Antibody Fv mutations against a Pseudomonadota helix-turn-helix protein

Target sequence: MEYDKDEFDNVTIPFEVVKIKLEQNINSLGAWRIYRNLSQQEVAEKTGLSQSAISQAERKGNRPQKRTREKLAKIYGCTPEQLAV

Starting heavy (HC) and light (LC) chains, each numbered sequentially: VH: QVQLLESGGKLVKPGGSLRLSCAASGFTFSDYIMIWIRQAPGKGLEWISYINKGGFNKIYADSLMGRFTISRDNAKNSLYLQMNSLRTEDTAVYYCARRSRIYDEYDYSLYMLDHWGQGTLVTVSS VL: DIVMTQSPLSLPVTPGEPASISCRSSQSLPEIYGYTFVEWYLQKPGQSPQLLIYLASKRFSGVPDRFSGSGSGTDFTLKISRVEAEDAGVYYCMQTLKLPYTFGGGTKVEIK

The two are predicted to dock like this:
């Protein structure tokens, strides 16, 4: 049984984002935010979400919704697919 | 020339508080992740805390969470460790270190703790 | 937490002879883009630690070429091809793959 490699095989992730994910045991949303040198408060202000909502969305194991990934991808200057891996 | 200089270590009683400083010079301090490491007398090295460039991503060894606070002032090129509710097992030399990033020939970021301060001794004793 | 276990604890060496120090991690340290996140440090008597090796095998700037690092997975080695008097001190390995960063217990190299 093969999965569809094309959807994610072309996604490139900066080395530093991968390192932050592993080092801090957080998901891609948190790793990209730290990579872009943004605080959770700054992201909360840009999104209209609370800081606690941002913190919860960044927990490892959470699967952020596509709409959330699209909104954050604009802020982080990346693609929604880069936030799913 | 890169320099890191810790200060503020002294004798304190159990339950007391103490603030350590680490003065940085010879590099752009705000570009670097900073780390505190300690070494109890006659013992090995223990990582205790981490702070990112912007000062908002702070990580602590589990046993120290809630008692110690790392902070930085990028305008003053200074790193701090606020230590509260001190215990005798906190007796150690405290080092600050920077985490450097360089790029290899393939443009990958390489990380290392390339510079450490001289250390400052904290003694917690009755 | 990843535990790093060093051996030997003490290593007396005659000047000019080789030395080998082992570090073993409690779990495999996967490579990220071919790099292994292990560092080696020397703490000379009365001094702070100084970086020797990063990414398991790369010598830090200014470190003599008699020092070399190797290993992958769970087993890592620091070698000194010909020990000199200034090499005396305590050697530490450290993993930087995951927080908390963890050090080995140290290997004291003594010149006989």
């Amino acid at each position: 049984m093969e999965y569809d490699k094309d959807e994610f095989d072309n996604v490139t992730i900066p080395f530093e984002v991968v390192k932050i994910k592993l080092e801090q045991n957080i998901n891609s949303l948190g790793a990209w935010r730290i990579y872009r040198n943004l605080s959770q408060q700054e992201v909360a202000e840009k999104t209209g979400l609370s800081q606690s909502a941002i913190s919860q969305a960044e927990r490892k194991g959470n699967r952020p919704q596509k709409r959330t990934r699209e909104k954050l991808a604009k802020i982080y200057g990346c693609t929604p697919e880069q936030l799913a891996v | 020339q890169v320099q890191l200089l810790e200060s503020g270590g002294k004798l304190v009683k159990p339950g007391g508080s103490l603030r350590l400083s680490c003065a940085a010079s010879g590099f752009t301090f705000s570009d670097y992740i900073m780390i505190w490491i300690r070494q109890a007398p006659g013992k090995g090295l223990e990582w205790i805390s981490y702070i990112n460039k912007g000062g908002f991503n702070k990580i602590y060894a589990d046993s120290l969470m809630g008692r110690f606070t790392i902070s930085r002032d990028n305008a003053k090129n200074s790193l701090y460790l606020q230590m509260n509710s001190l215990r005798t097992e906190d007796t150690a030399v405290y080092y600050c270190a920077r985490r450097s990033r360089i790029y290899d020939e393939y443009d990958y970021s390489l990380y290392m703790l390339d510079h450490w301060g001289q250390g400052t001794l904290v003694t917690v004793s009755s | 937490d990843i535990v790093m276990t060093q051996s030997p604890l003490s290593l007396p060496v005659t000047p000019g002879e080789p030395a080998s120090i082992s570090c073993r991690s409690s779990q495999s340290l996967p490579e990220i883009y071919g790099y292994t996140f292990v560092e080696w440090y020397l703490q000379k008597p009365g001094q702070s630690p100084q970086l020797l090796i990063y990414l398991a095998s790369k010598r830090f700037s200014g470190v003599p070429d008699r020092f070399s690092g190797s290993g992958s997975g769970t087993d890592f080695t620091l070698k000194i091809s010909r020990v000199e008097a200034e090499d005396a001190g305590v050697y530490y390995c450290m993993q930087t793959l995951k927080l908390p960063y963890t050090f080995g217990g140290g290997t004291k190299v003594e010149i006989k």

All structures and binding outcomes here are computed predictions, with no experiment behind them.

Candidate 1. Mutating LC lysine 98 to arginine gives essentially unaltered computed binding. In CDR-L3, the lysine only grazes target Leu22 and Glu23, while arginine hydrogen-bonds to the Leu22 backbone. The added bond brings no clear benefit, and the starting design remains the parent sequence.

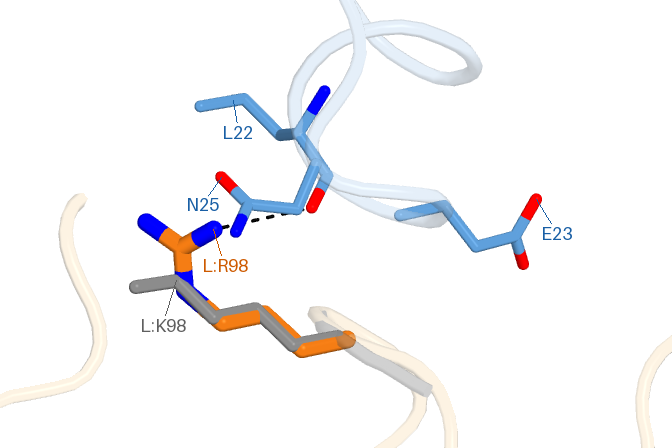
LC lysine 98 (gray) to arginine (orange), with target Leu22, Glu23 and Asn25 in blue. The close-ups each come from a single predicted structure, whose polar contacts are dashed; some don't hold up in repeat predictions, and the text doesn't count them.

Candidate 2. HC phenylalanine 56 to methionine is next, and predicted affinity worsens. This CDR-H2 ring lies against the target loop of Asn37, Leu38 and Ser39. Methionine yields no reliable pose, suggesting that a flexible chain cannot replace the flat ring. Phenylalanine stays.

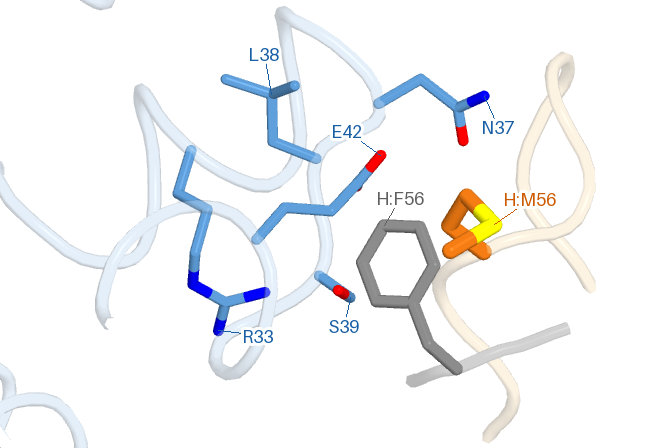
HC phenylalanine 56 to methionine, with target Asn37, Leu38 and Ser39.

Candidate 3. The model says HC arginine 99 to lysine leaves the interface about as strong. Either CDR-H3 side chain forms a salt bridge with target Glu23 while sitting near the like-charged Lys19, so the charge probably matters more than the group carrying it. The parent sequence stands.

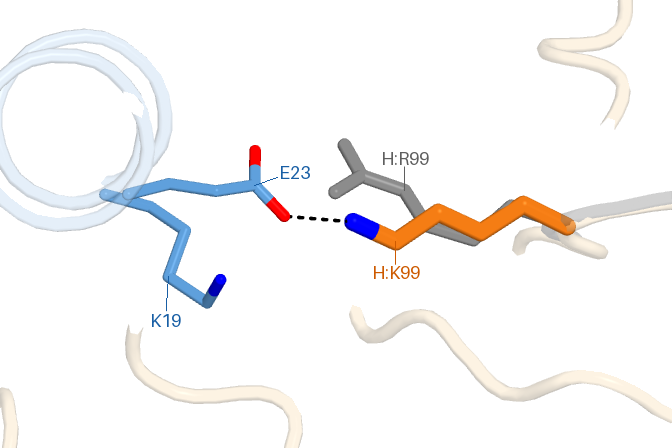
HC arginine 99 to lysine, with target Lys19 and Glu23.

Candidate 4. With LC leucine 97 to isoleucine and LC leucine 99 to phenylalanine, the variant is predicted to bind about as well as the parent sequence. Ile97 turns glancing contacts into packing on target Leu22 and a backbone hydrogen bond with Glu23. Phe99 keeps leucine's backbone bond and packing with Glu23 and also reaches Gln24. These hydrophobic swaps are tolerated together, but not adopted.

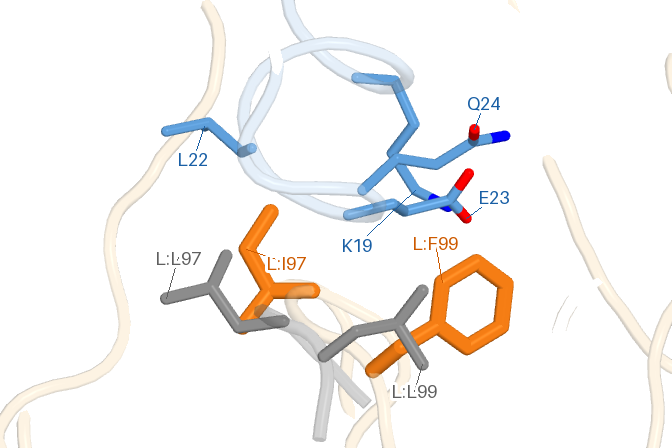
LC leucine 97 to isoleucine and leucine 99 to phenylalanine, with target Lys19, Leu22, Glu23 and Gln24.

Candidate 5. For HC isoleucine 102 to arginine, computed binding is about the same. Neither side chain at this CDR-H3 position makes lasting contact with the target, which may be why the added charge matters little. Isoleucine remains.

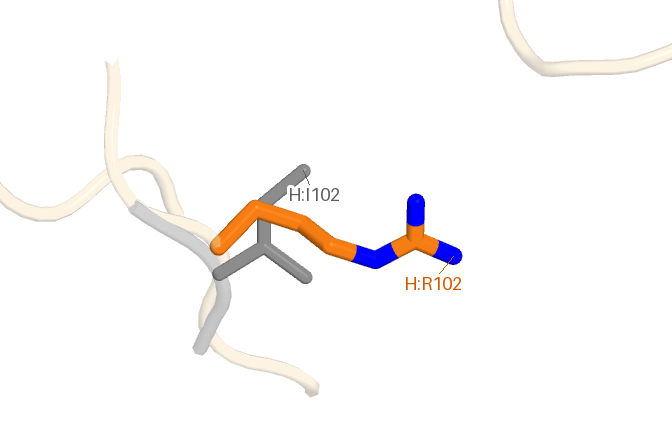
HC isoleucine 102 to arginine, with no target residue near enough to draw.

Candidate 6. HC phenylalanine 56 to tyrosine is tried, and predicted affinity falls. The packing on target Asn37, Leu38 and Ser39 gives way to an uncertain pose, and the mutation is dropped. Taken with methionine, this suggests the site prefers a ring without a polar hydroxyl.

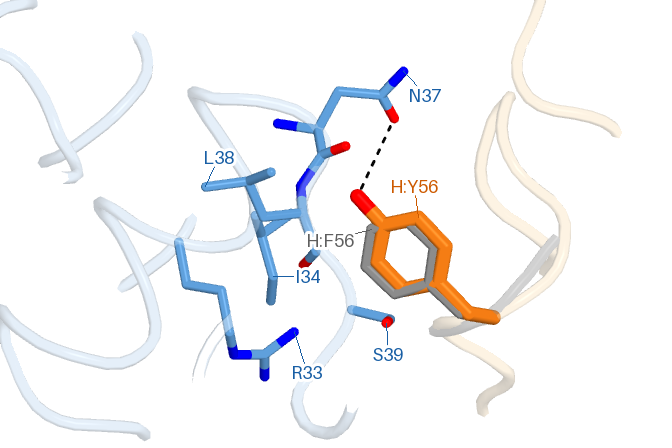
HC phenylalanine 56 to tyrosine, with target Ile34, Asn37, Leu38 and Ser39.

Candidate 7. In the model, HC leucine 113 to phenylalanine strengthens the interface. Neither residue steadily touches the target, but HC Tyr108 now packs on target Phe15, and LC Ile32 on Val18. The larger side chain may act indirectly by settling CDR-H3 and its neighbors. This becomes the parent sequence.

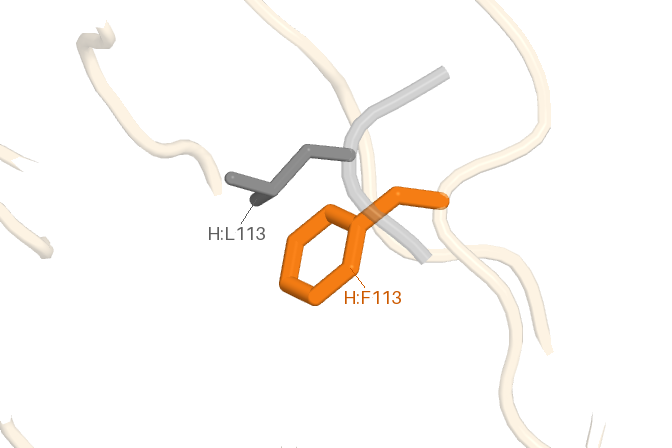
HC leucine 113 to phenylalanine, with no target residue in drawing range.

Candidate 8. By the model's reckoning, HC glycine 54 to arginine with HC methionine 112 to alanine makes a stronger binder. In CDR-H2, glycine offers a backbone hydrogen bond to target Asn37. Arginine bonds to the Asn37 backbone, packs on that residue and reaches Glu42 for a salt bridge. HC position 112 has no steady contact either way, though nearby HC Leu110 replaces Ser109 against target Phe15, and HC Tyr111 leaves Lys19. The salt bridge is a plausible contributor, but neither mutation is tested alone. Both join the parent sequence.

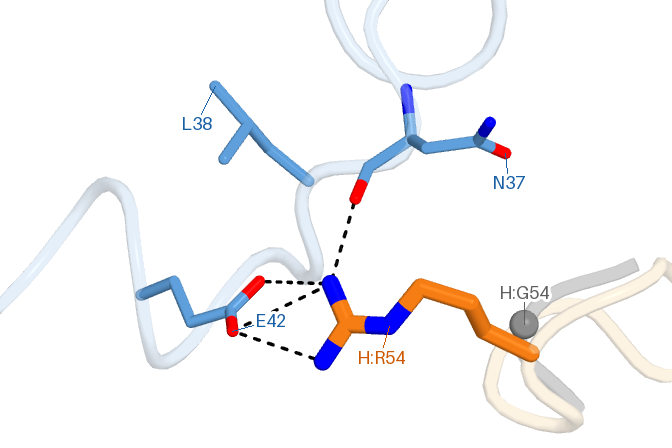
HC glycine 54 to arginine, with target Asn37, Leu38 and Glu42.

Candidate 9. Changing LC phenylalanine 37 to tyrosine gives much weaker computed binding. The CDR-L1 phenylalanine packs on target Phe15 and Lys19, whereas tyrosine keeps only Lys19. HC Leu110 also loses Phe15, although LC Tyr33 gains Val18. The hydroxyl may disturb the hydrophobic cluster around Phe15, and the mutation is discarded.

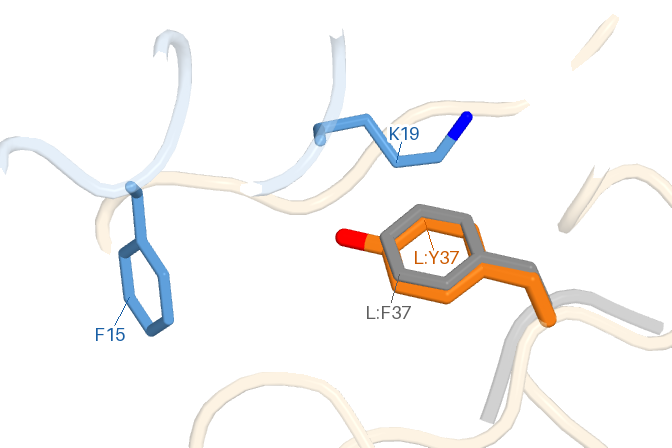
LC phenylalanine 37 to tyrosine, with target Phe15 and Lys19.

Candidate 10. Next comes HC asparagine 57 to tyrosine, and predicted affinity drops sharply. The CDR-H2 asparagine hydrogen-bonds to target Gln24 and rests against Ile34. With tyrosine the complex cannot be placed reliably, perhaps because a ring is too bulky here. Asparagine is kept.

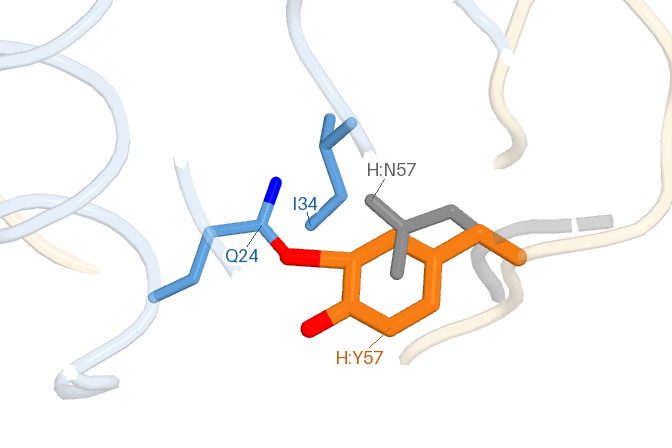
HC asparagine 57 to tyrosine, with target Gln24 and Ile34.

Candidate 11. The model says LC leucine 99 to lysine greatly weakens the interface. Leucine packs on target Glu23 and shares a backbone hydrogen bond with it, while lysine gives no dependable pose. Despite the acidic neighbor, this position seems to need nonpolar packing more than an opposite charge. Leucine stays.

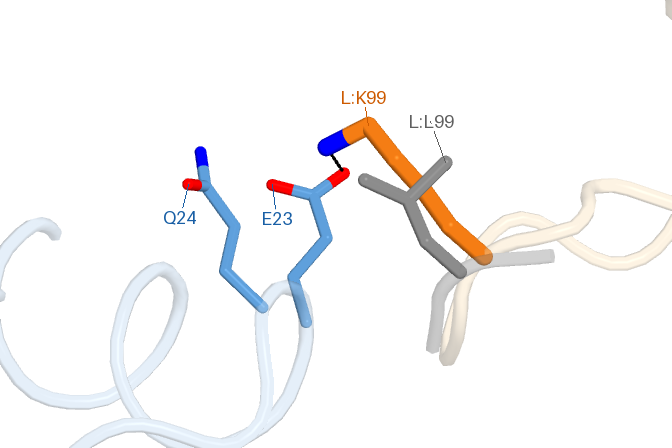
LC leucine 99 to lysine, with target Glu23 and Gln24.

Candidate 12. Combining HC asparagine 57 to histidine with LC tyrosine 101 to glutamate makes a far weaker predicted binder than the parent sequence. Asn57 normally hydrogen-bonds to target Gln24, and Tyr101 in CDR-L3 bonds to and packs on Glu23. The variant's pose is uncertain. Histidine may crowd its site and glutamate may repel Glu23, but their effects cannot be separated. Neither is kept.

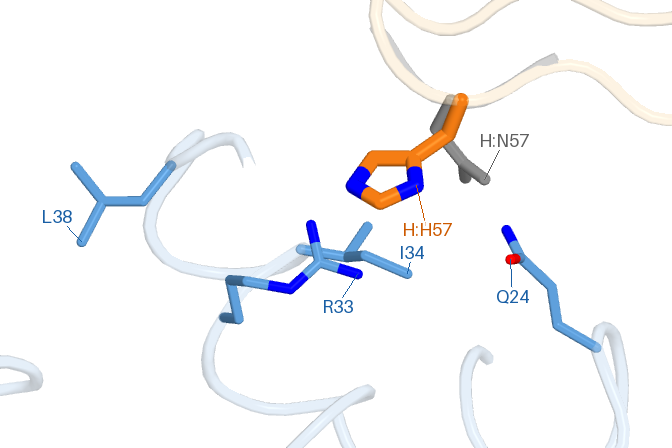
HC asparagine 57 to histidine, laid onto the earlier design's pose, with target Gln24 and Ile34.

Candidate 13. For LC tyrosine 33 to tryptophan with LC phenylalanine 37 to leucine, computed binding is much weaker. In CDR-L1, Trp33 retains tyrosine's bond to the target Ile13 backbone and its Phe15 packing, and adds Pro14. Leu37 keeps Lys19 but loses Phe15. Elsewhere, the HC Arg99 salt bridge shifts from Glu23 to Glu16, and LC Tyr101 stops packing on Glu23. The lost Phe15 contact echoes candidate 9, though either mutation could be responsible. Both are dropped.

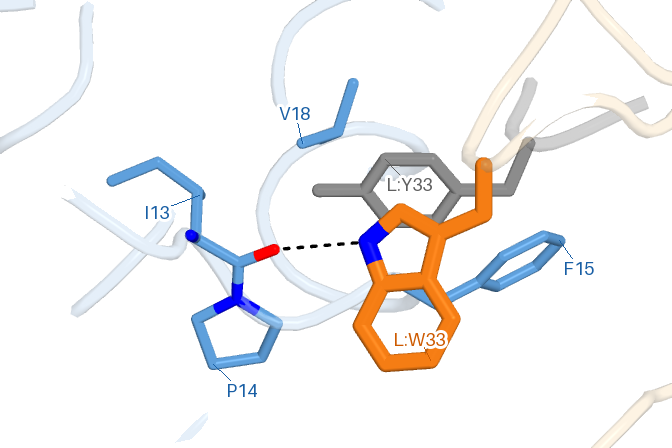
LC tyrosine 33 to tryptophan, with target Ile13, Pro14, Phe15 and Val18.

Candidate 14. LC leucine 99 to alanine follows, and predicted affinity worsens greatly. The backbone bond with target Glu23 survives, but the side-chain packing disappears. Together with the phenylalanine and lysine variants, this points to a need for hydrophobic bulk. The parent sequence is unchanged.

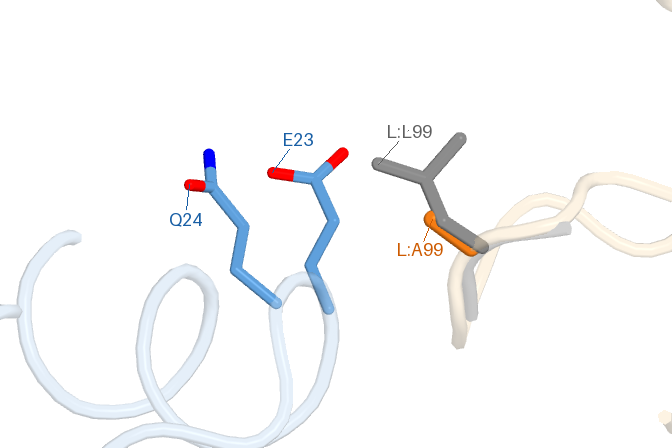
LC leucine 99 to alanine, with target Glu23 and Gln24.

Candidate 15. In the model, HC serine 100 to threonine with LC lysine 98 to arginine weakens the interface. HC position 100, in CDR-H3, stays out of steady contact. Arg98 again bonds to the target Leu22 backbone, now also packing on Leu22 and approaching the like-charged target Lys60. Since Arg98 alone is neutral in the starting design, the cost could come from threonine or from this new repulsion. Neither mutation carries forward.

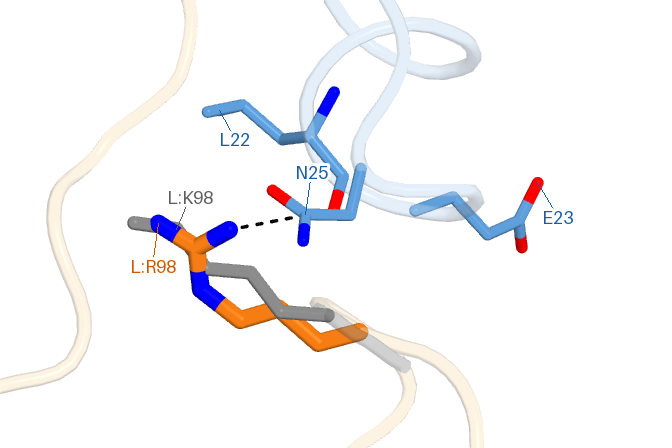
LC lysine 98 to arginine, with target Leu22, Glu23 and Asn25.

Candidate 16. By the model's reckoning, HC arginine 101 to isoleucine yields a stronger binder than the parent sequence. This CDR-H3 arginine forms a salt bridge with target Glu16, which isoleucine merely brushes. Meanwhile, HC Tyr111 regains its packing on Lys19. Better seating of the loop may outweigh the lost bridge, though the contacts do not fully explain the gain. The mutation is kept.

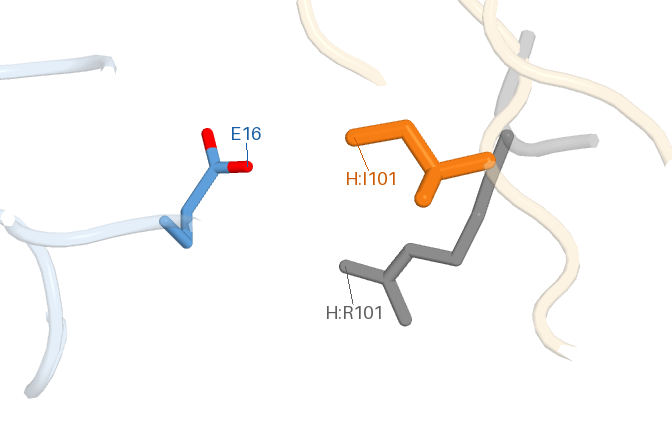
HC arginine 101 to isoleucine, with target Glu16.

Candidate 16 is the best design overall, with a confidently modelled interface and far better predicted binding than the start. It carries four HC mutations: glycine 54 to arginine, arginine 101 to isoleucine, methionine 112 to alanine and leucine 113 to phenylalanine.

Final sequence: VH: QVQLLESGGKLVKPGGSLRLSCAASGFTFSDYIMIWIRQAPGKGLEWISYINKRGFNKIYADSLMGRFTISRDNAKNSLYLQMNSLRTEDTAVYYCARRSIIYDEYDYSLYAFDHWGQGTLVTVSS VL: DIVMTQSPLSLPVTPGEPASISCRSSQSLPEIYGYTFVEWYLQKPGQSPQLLIYLASKRFSGVPDRFSGSGSGTDFTLKISRVEAEDAGVYYCMQTLKLPYTFGGGTKVEIK

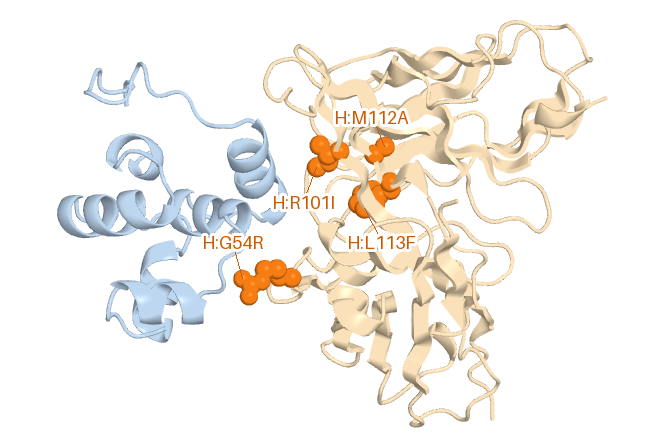
The final complex, with the target pale blue, the binder pale orange and the mutated side chains as orange spheres.

The predictions favor an aromatic and hydrophobic cluster around the target's helical Phe15, supplied by LC Ile32, Tyr33, Tyr35 and Phe37 and by HC Tyr108 and Tyr111. Target Glu23 suits a positive charge at HC 99, a hydrogen-bonding tyrosine at LC 101 and a sizable nonpolar side chain at LC 99. Toward the target's Asn37 loop, the favored arrangement is phenylalanine at HC 56, a compact asparagine at HC 57 bonding to Gln24, and arginine at HC 54 reaching Glu42. CDR-H3 positions with little direct contact also matter, with isoleucine favored at HC 101 and phenylalanine at HC 113.

The predictions argue against added hydroxyls on the rings at HC 56 and LC 37, methionine at HC 56, bulky rings at HC 57, and a small or positively charged residue at LC 99. They favor preserving the packing on target Phe15 and Glu23 over simply adding hydrogen bonds or charge pairs.